Designing a minibinder for the galactonate operon transcriptional repressor

The target is the galactonate operon transcriptional repressor from Pseudomonadota: MKTPGLIAAMSEVRNLVEPAIARWAAERATSSDLAQIEAALNDMIANNQQRDAFNEADIRYHEAVLASVHNPVLQQLSVAISSLQRAIFERTWMGDEANMPQTLQEHKALFDAIRHQDSNAAEQAALTMIASSTRRLKEIT

The starting binder is: SDREAIERKINKEARKIFGDDDDDDDEEDIKKKLKKLLKIVKKYAKFFSPGGKDDKDLYKLLKKLIKKLKRIIKFFE

The two are predicted to dock like this:
Amino acid sequence: MKTPGLIAAMSEVRNLVEPAIARWAAERATSSDLAQIEAALNDMIANNQQRDAFNEADIRYHEAVLASVHNPVLQQLSVAISSLQRAIFERTWMGDEANMPQTLQEHKALFDAIRHQDSNAAEQAALTMIASSTRRLKEIT
Amino acid sequence: SDREAIERKINKEARKIFGDDDDDDDEEDIKKKLKKLLKIVKKYAKFFSPGGKDDKDLYKLLKKLIKKLKRIIKFFE
């Protein structure tokens, strides 16, 4: 089930959908959306040594980014893909304390891109995040 | 509008399938969910095939997604 081929195929799906979400968020985020993303990011930073609180803030961060898209179809696709990825790979890890500085930098880069309405930078930040998470998934499977 | 109603119907169908996580899904359950997602993506693609810029970009994404989902499904056959 968890072969390198399946990981690669799932990564291709994520590389198609998640950068589009980031790009649209950069184009469509309201001031309220930006506040929600920033609050979640600040909670991630504040709780970088507290596994459960960090993971909760990380979930809120990604939910706030998805809400910023303001497109129900992309929102449903993201939910469906995330659900399938968790089912296929059984979510054997819930964050990554070993790579915390990189993870925080990646989340900050995406937020900065969205805040500055830089859709190309947002797309690249999402691709970087997917590459990091795919690499870590390969290491644990 | 009819367009918004069709979109809401497809979104409601997707939520029913993927609304709750289920960690004890076996491979057959995952395969069924993948096939249902493929059907939903095809419905979206038909819905967005005509339209303006946002519809065209979403349509292109949906067409590519169909191909990628078919590849994933093969790992469960």
């Amino acid at each position: 089930m968890k072969t390198p081929g399946l990981i690669a195929a799932m990564s291709e799906v994520r590389n198609l959908v998640e950068p589009a979400i980031a790009r649209w968020a950069a184009e469509r985020a309201t001031s309220s959306d930006l506040a929600q993303i920033e609050a979640a990011l600040n909670d991630m930073i504040a709780n970088n040594q507290q596994r459960d609180a960090f993971n909760e803030a990380d979930i809120r961060y990604h939910e706030a980014v998805l809400a910023s898209v303001h497109n129900p179809v992309l929102q449903q696709l993201s939910v469906a893909i995330s659900s399938l990825q968790r089912a296929i790979f059984e979510r054997t890890w819930m964050g990554d304390e070993a790579n915390m500085p990189q993870t925080l930098q990646e989340h900050k880069a995406l937020f900065d891109a969205i805040r500055h309405q830089d859709s190309n930078a947002a797309e690249q930040a999402a691709l970087t995040m997917i590459a990091s998470s795919t690499r870590r998934l390969k290491e644990i499977t | 509008s009819d367009r918004e109603a069709i979109e809401r119907k497809i979104n409601k169908e997707a939520r029913k399938i993927f609304g709750d996580d289920d960690d004890d899904d076996d491979e057959e359950d995952i395969k069924k969910k993948l096939k249902k997602l493929l059907k939903i993506v095809k419905k979206y693609a038909k819905f967005f095939s005509p339209g303006g810029k946002d519809d065209k970009d979403l349509y292109k994404l949906l067409k590519k997604l169909i191909k990628k989902l078919k590849r994933i499904i093969k790992f469960f056959e």

All structures and outcomes here are model predictions, and experiments might show something different.

Problem. The starting binder is our baseline. What happens if we mutate its Phe18 to Met in helix 1, Leu37 to Ala in helix 2, and Lys64 to Glu and Arg71 to Ala in helix 3?

Solution. The design ranks far lower, and the model cannot place it reliably. Phe18 and Leu37 originally cover the target's Ala80, while Arg71 forms a salt bridge with its Glu12. Giving up both nonpolar bulk and a charge pair may be too much.

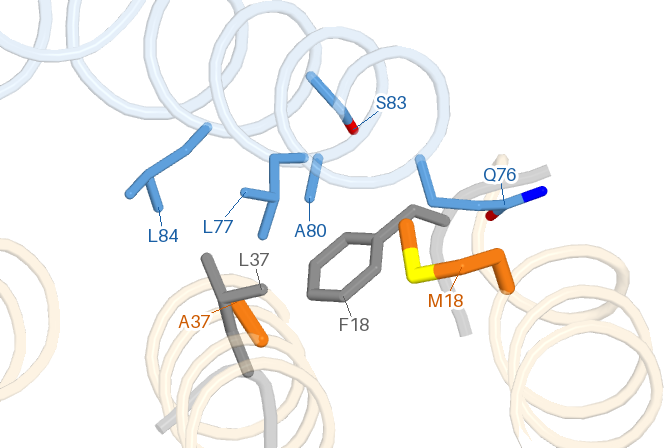
Phe18 to Met and Leu37 to Ala near target Ala80 and Leu84, with old side chains gray, new ones orange and target residues blue. Here and below, any dashes link polar atoms that lie close in one sampled model; some don't hold up in repeat predictions, and the text doesn't count them.

Problem. How does the binder fare with Asp21 to Tyr in the first loop, Tyr44 to Leu in helix 2, and Lys64 to Gln?

Solution. By the model, it is much less likely to bind, and its position is uncertain. Tyrosine cannot keep Asp21's salt bridge to target Arg86, and leucine may fall short of target Val73 and Leu77, which Tyr44 reaches.

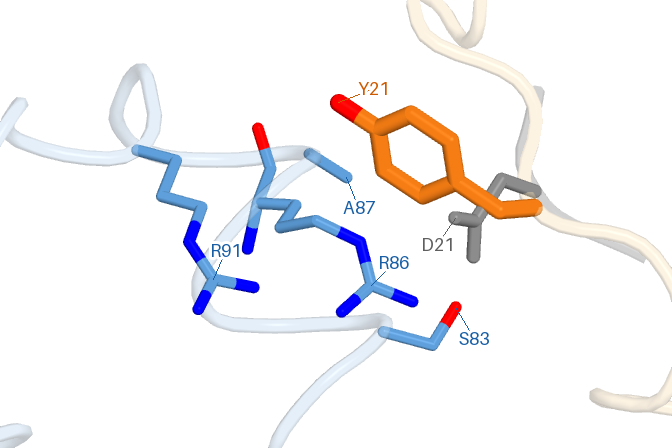
Asp21 to Tyr near target Ser83 and Arg86.

Problem. What about Phe18 to Trp, Asp20 to His in the loop, and Glu27 to Asn and Phe48 to Leu in helix 2?

Solution. This step ranks far below the baseline. Trp18 keeps the old ring's partners and adds target Ser83, but positions 27 and 48 let go of target Met1 and Val73. Position 20 stays unengaged, while neighbouring Asp21 loses its salt bridge.

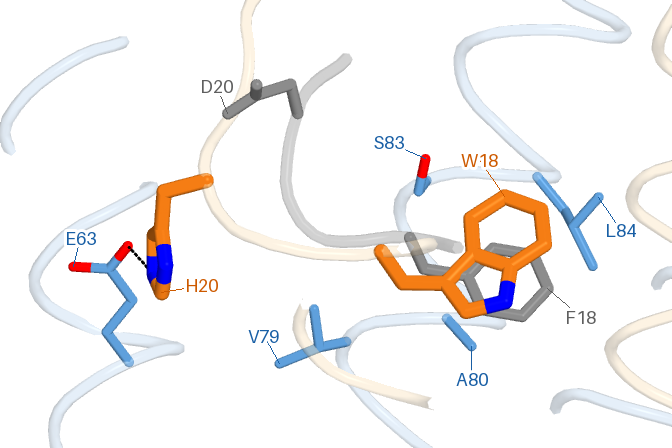
Phe18 to Trp and Asp20 to His with target Ala80, Ser83 and Leu84.

Problem. Suppose helix 1 takes Glu7 to Gly and Ala14 to Pro, alongside Phe48 to Tyr. What follows?

Solution. It ranks much lower. Tyr48 still meets target Val73, but positions 7 and 14 lose target Val73 and Gln76, respectively. Glycine and proline both tend to destabilize helices, a plausible cause.

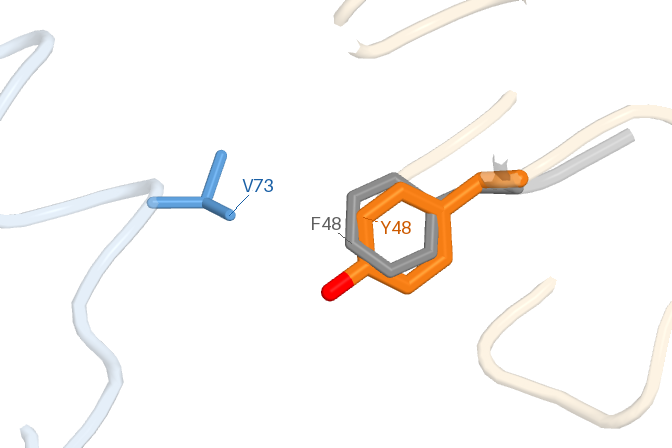
Phe48 to Tyr beside target Val73.

Problem. Where do Phe18 to Tyr, Ile30 to Val in helix 2, and Lys64 to Glu and Lys68 to Arg in helix 3 leave us?

Solution. About level, so the baseline stays. Val30 still rests against target Ala87 and Ile88, and Glu64 against target Leu16. Arg68 trades a salt bridge with target Glu12 for a hydrogen bond to its backbone, and Tyr18 keeps target Ala80 but loses Leu84.

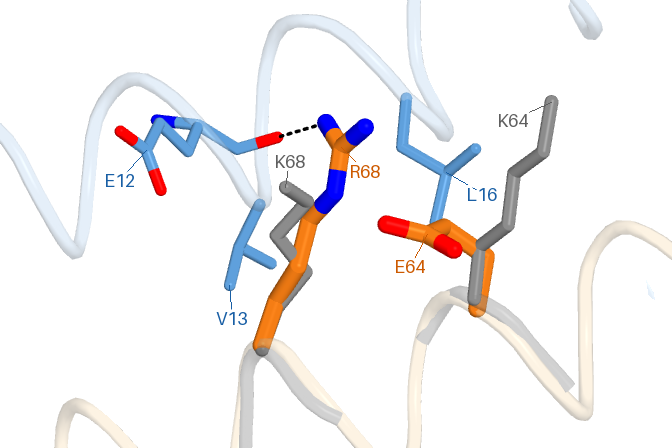
Lys68 to Arg and Lys64 to Glu near target Glu12, Val13 and Leu16.

Problem. Within helix 3, what comes of Leu61 to Tyr, Lys64 to Arg and Ile72 to Leu?

Solution. The variant ranks lower. Tyr61 extends its reach to target Ala20 and Leu74, yet binder Asp54 loses target Trp24 and Arg28, and positions 65 and 72 lose target Val13. The larger ring may nudge the helix aside.

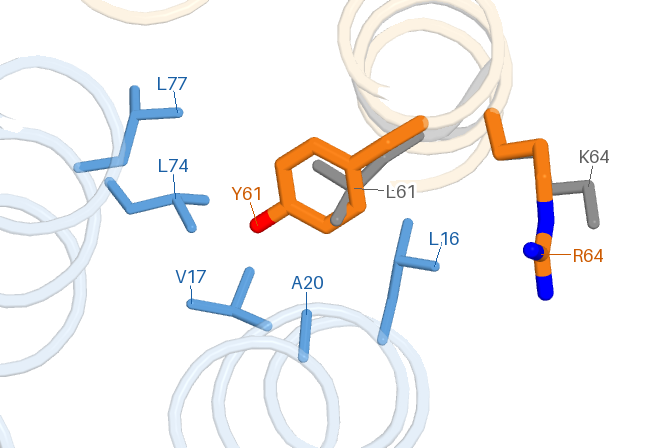
Leu61 to Tyr and Lys64 to Arg near target Leu16, Ala20 and Leu74.

Problem. What is the effect of Arg15 to His and Phe18 to His in helix 1, Asp25 to His in the loop, and Leu65 to Trp in helix 3?

Solution. Predicted binding becomes far less likely, with no dependable arrangement. Leu65 normally nestles among the target's Val13, Leu16, Val17 and Leu77, where tryptophan is probably too bulky, though the histidines may contribute.

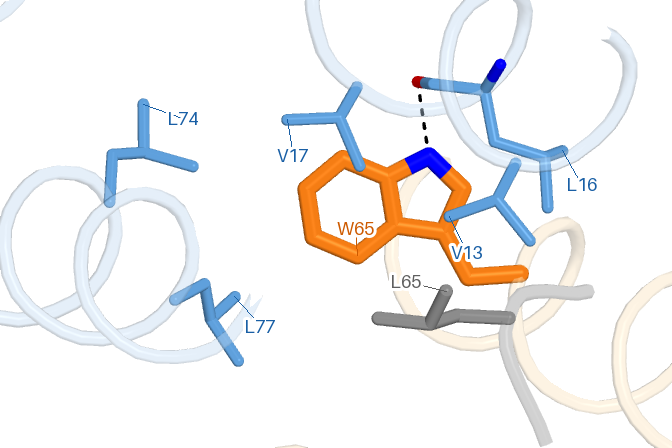
Leu65 to Trp among target Val13, Leu16, Val17 and Leu77.

Problem. Take Phe18 to Leu with Ile72 to Leu, Ile73 to Ala and Phe75 to Val, late in helix 3. Does the ranking move?

Solution. Hardly, and nothing is kept. Leu18 still touches target Ala80, Leu72 target Ala9 and Met10, and Val75 target Gly5 and Leu6. Position 73 has no lasting partner either way. These nonpolar exchanges seem tolerated.

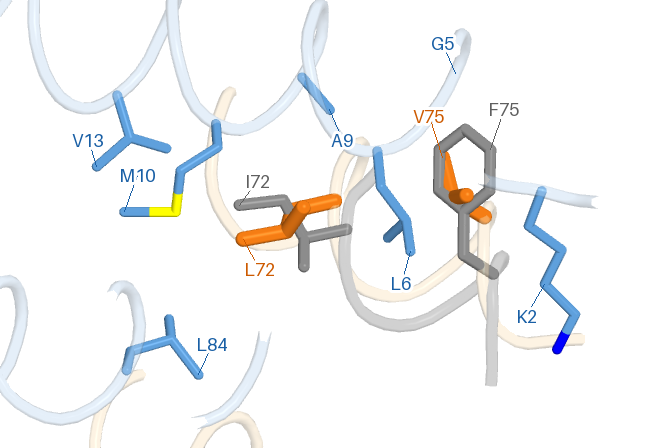
Ile72 to Leu and Phe75 to Val near target Gly5, Leu6, Ala9 and Met10.

Problem. What do Leu34 to Ile and Leu37 to Ile in helix 2 do, together with Asp57 to Ala in helix 3?

Solution. The design ranks higher and becomes the baseline. Ile34 keeps target Leu84, and Ile37 now touches it as well as Ala80. Binder Lys33 gains target Leu84, Ala87 and a hydrogen bond to Ser83. Closer packing around Leu84 may explain the gain, although Ala57, without a steady partner, could help indirectly.

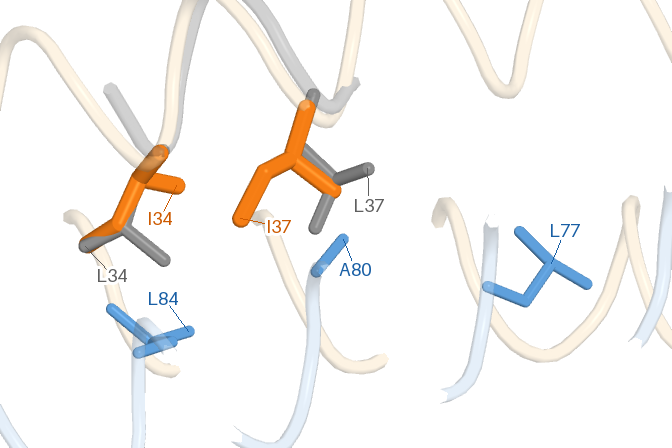
Leu37 to Ile and Leu34 to Ile near target Ala80 and Leu84.

Problem. How does this baseline respond to Asn11 to Gln, Arg15 to Ala and Phe18 to Leu in helix 1, plus Asp25 to Ile?

Solution. Its rank is essentially unchanged, so the mutations are dropped. Gln11 picks up a backbone hydrogen bond with target Gln76 as position 15 loses one, and Ile25 settles against target Ala87. Gains and losses may cancel.

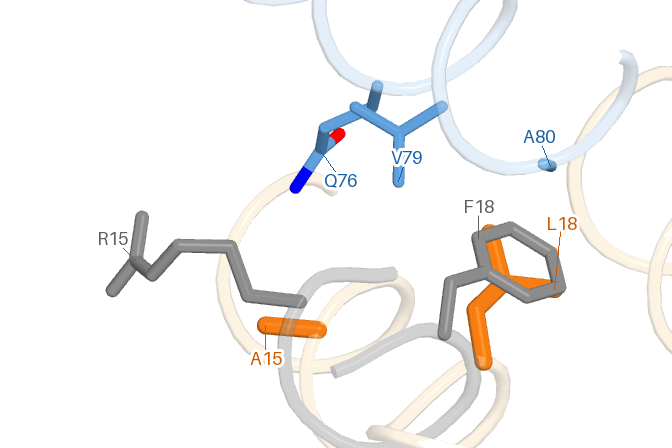
Phe18 to Leu and Arg15 to Ala near target Gln76 and Ala80.

Problem. And Ile6 to Arg in helix 1, Asp25 to Ile, and Lys33 to Gln in helix 2?

Solution. This combination ranks far lower. Gln33 retains target Leu84 but loses Ala87, and neither it nor binder Asp21 now hydrogen-bonds to target Ser83. Since Ile25 is tolerated in the previous step, suspicion falls on Gln33, or on Arg6 disturbing the binder's own fold.

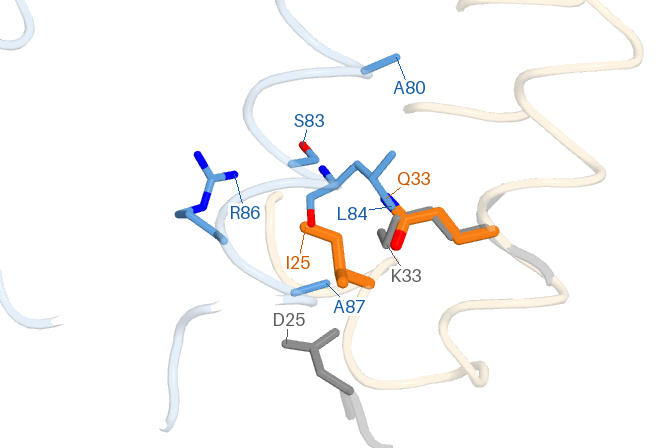
Lys33 to Gln and Asp25 to Ile near target Ser83, Leu84 and Ala87.

Problem. What should we expect from Asp25 to Tyr, with Asp54 to Gly and Ile72 to Leu in helix 3?

Solution. The model finds binding about as likely, and the baseline stands. Tyr25 leans on target Ala87, Gly54 gives up a glancing contact with target Trp24, and Leu72 swaps target Val13 for Leu84, staying in nonpolar company.

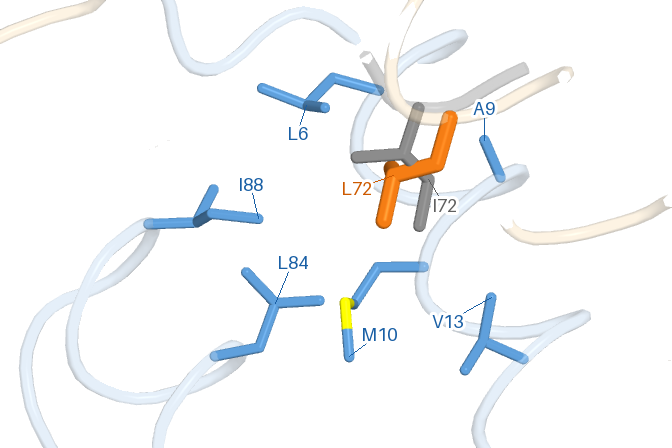
Ile72 to Leu near target Ala9, Met10, Val13 and Leu84.

Problem. Consider Arg15 to Ala, the loop mutations Asp22 to Leu and Asp26 to Ser, and Phe75 to Val. How do they compare?

Solution. They rank higher, and all four enter the baseline. Leu22 reaches target Ala87, where aspartate had no stable contact, and Val75 adds target Lys2. Ala15 loses a backbone hydrogen bond with target Gln76, and Ser26 stays unengaged. The new nonpolar loop contact may help, but no variant isolates it.

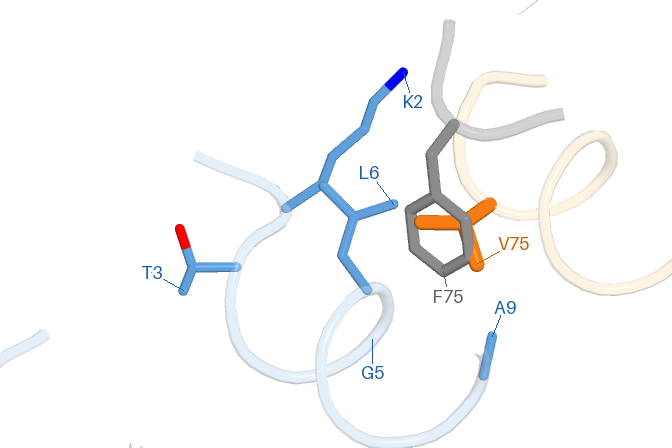
Phe75 to Val near target Lys2, Gly5 and Leu6.

Problem. What happens with Asp25 to Ile, plus Ile72 to Gln and Lys74 to Ala in helix 3?

Solution. The design ranks far lower and yields no trustworthy complex. Of the original residues, only Ile72 is firmly engaged, against target Ala9, Met10 and Val13. A polar amide probably suits that greasy patch poorly.

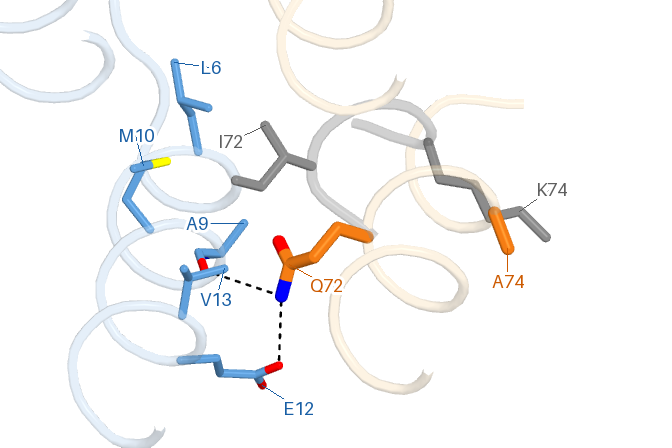
Ile72 to Gln and Lys74 to Ala with target Ala9, Met10 and Val13.

Problem. How about Ala15 to Lys, with Leu61 to Thr, Leu65 to Gln and Phe76 to Tyr along helix 3?

Solution. Binding is much less likely by the model, which cannot settle on a placement. In the baseline, the leucines together cover target Leu16, Val17 and Leu77, and Phe76 meets target Leu6. Burying polar groups there is presumably costly.

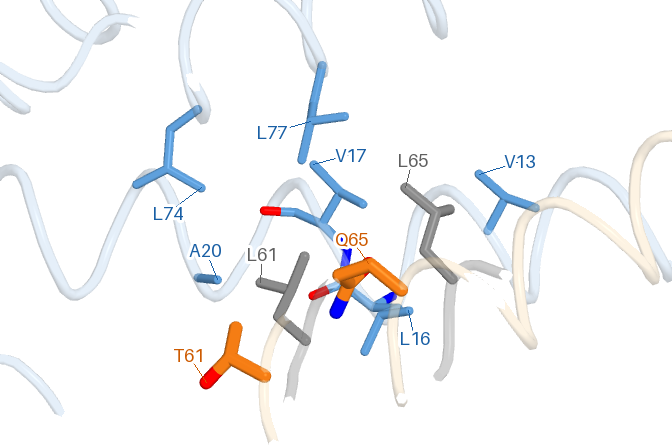
Leu65 to Gln and Leu61 to Thr, overlaid on the baseline's pose, near target Leu16, Val17 and Leu77.

Problem. What results from Asp25 to Arg, Asp54 to Leu and Ile72 to Glu?

Solution. The step ranks far lower, with the binder's position unresolved. Glu72 would bring a charge to the nonpolar patch around target Met10, and Leu54 cannot keep this baseline's salt bridge to target Arg28. Either could contribute.

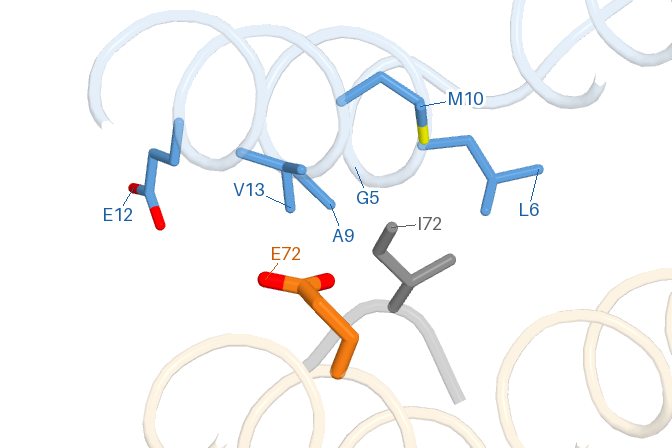
Ile72 to Glu near target Ala9, Met10 and Val13.

The best design overall carries Arg15 to Ala, Asp22 to Leu, Asp26 to Ser, Leu34 to Ile, Leu37 to Ile, Asp57 to Ala and Phe75 to Val: SDREAIERKINKEAAKIFGDDLDDDSEEDIKKKIKKILKIVKKYAKFFSPGGKDDKALYKLLKKLIKKLKRIIKVFE

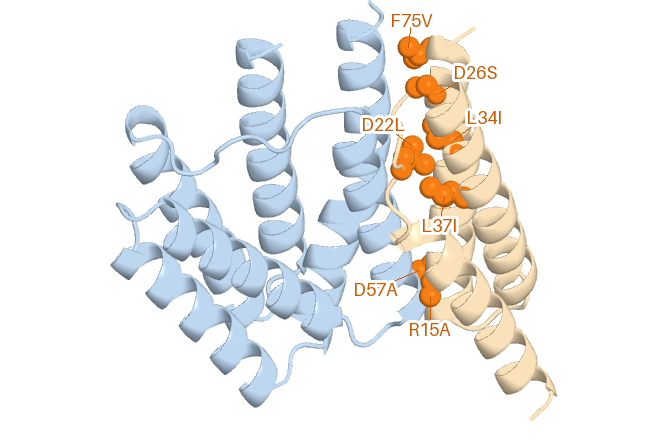
The final complex, with the target pale blue, the binder pale orange and side chains changed from the start as orange spheres.

So what does this target want? The predictions favor aliphatic side chains at binder positions 61, 65 and 72, facing target Ala9, Met10, Val13, Leu16 and Val17. They also favor Ile34, Ile37 and Leu22 against target Ala80, Leu84 and Ala87, though these arrive alongside other mutations. The binder's aromatic Tyr44 and Phe48 cover target Val73, while smaller nonpolar residues appear acceptable at positions 18 and 75.

Around this core, the best design pairs binder Asp21 with target Arg86, Lys33 with target Ser83, Asp54 with target Arg28, and Lys68 and Arg71 with target Glu12. The predictions suggest avoiding polar residues at 61, 65 and 72, large rings at 61 and 65, helix breakers in helix 1, and the loss of Asp21 or Lys33.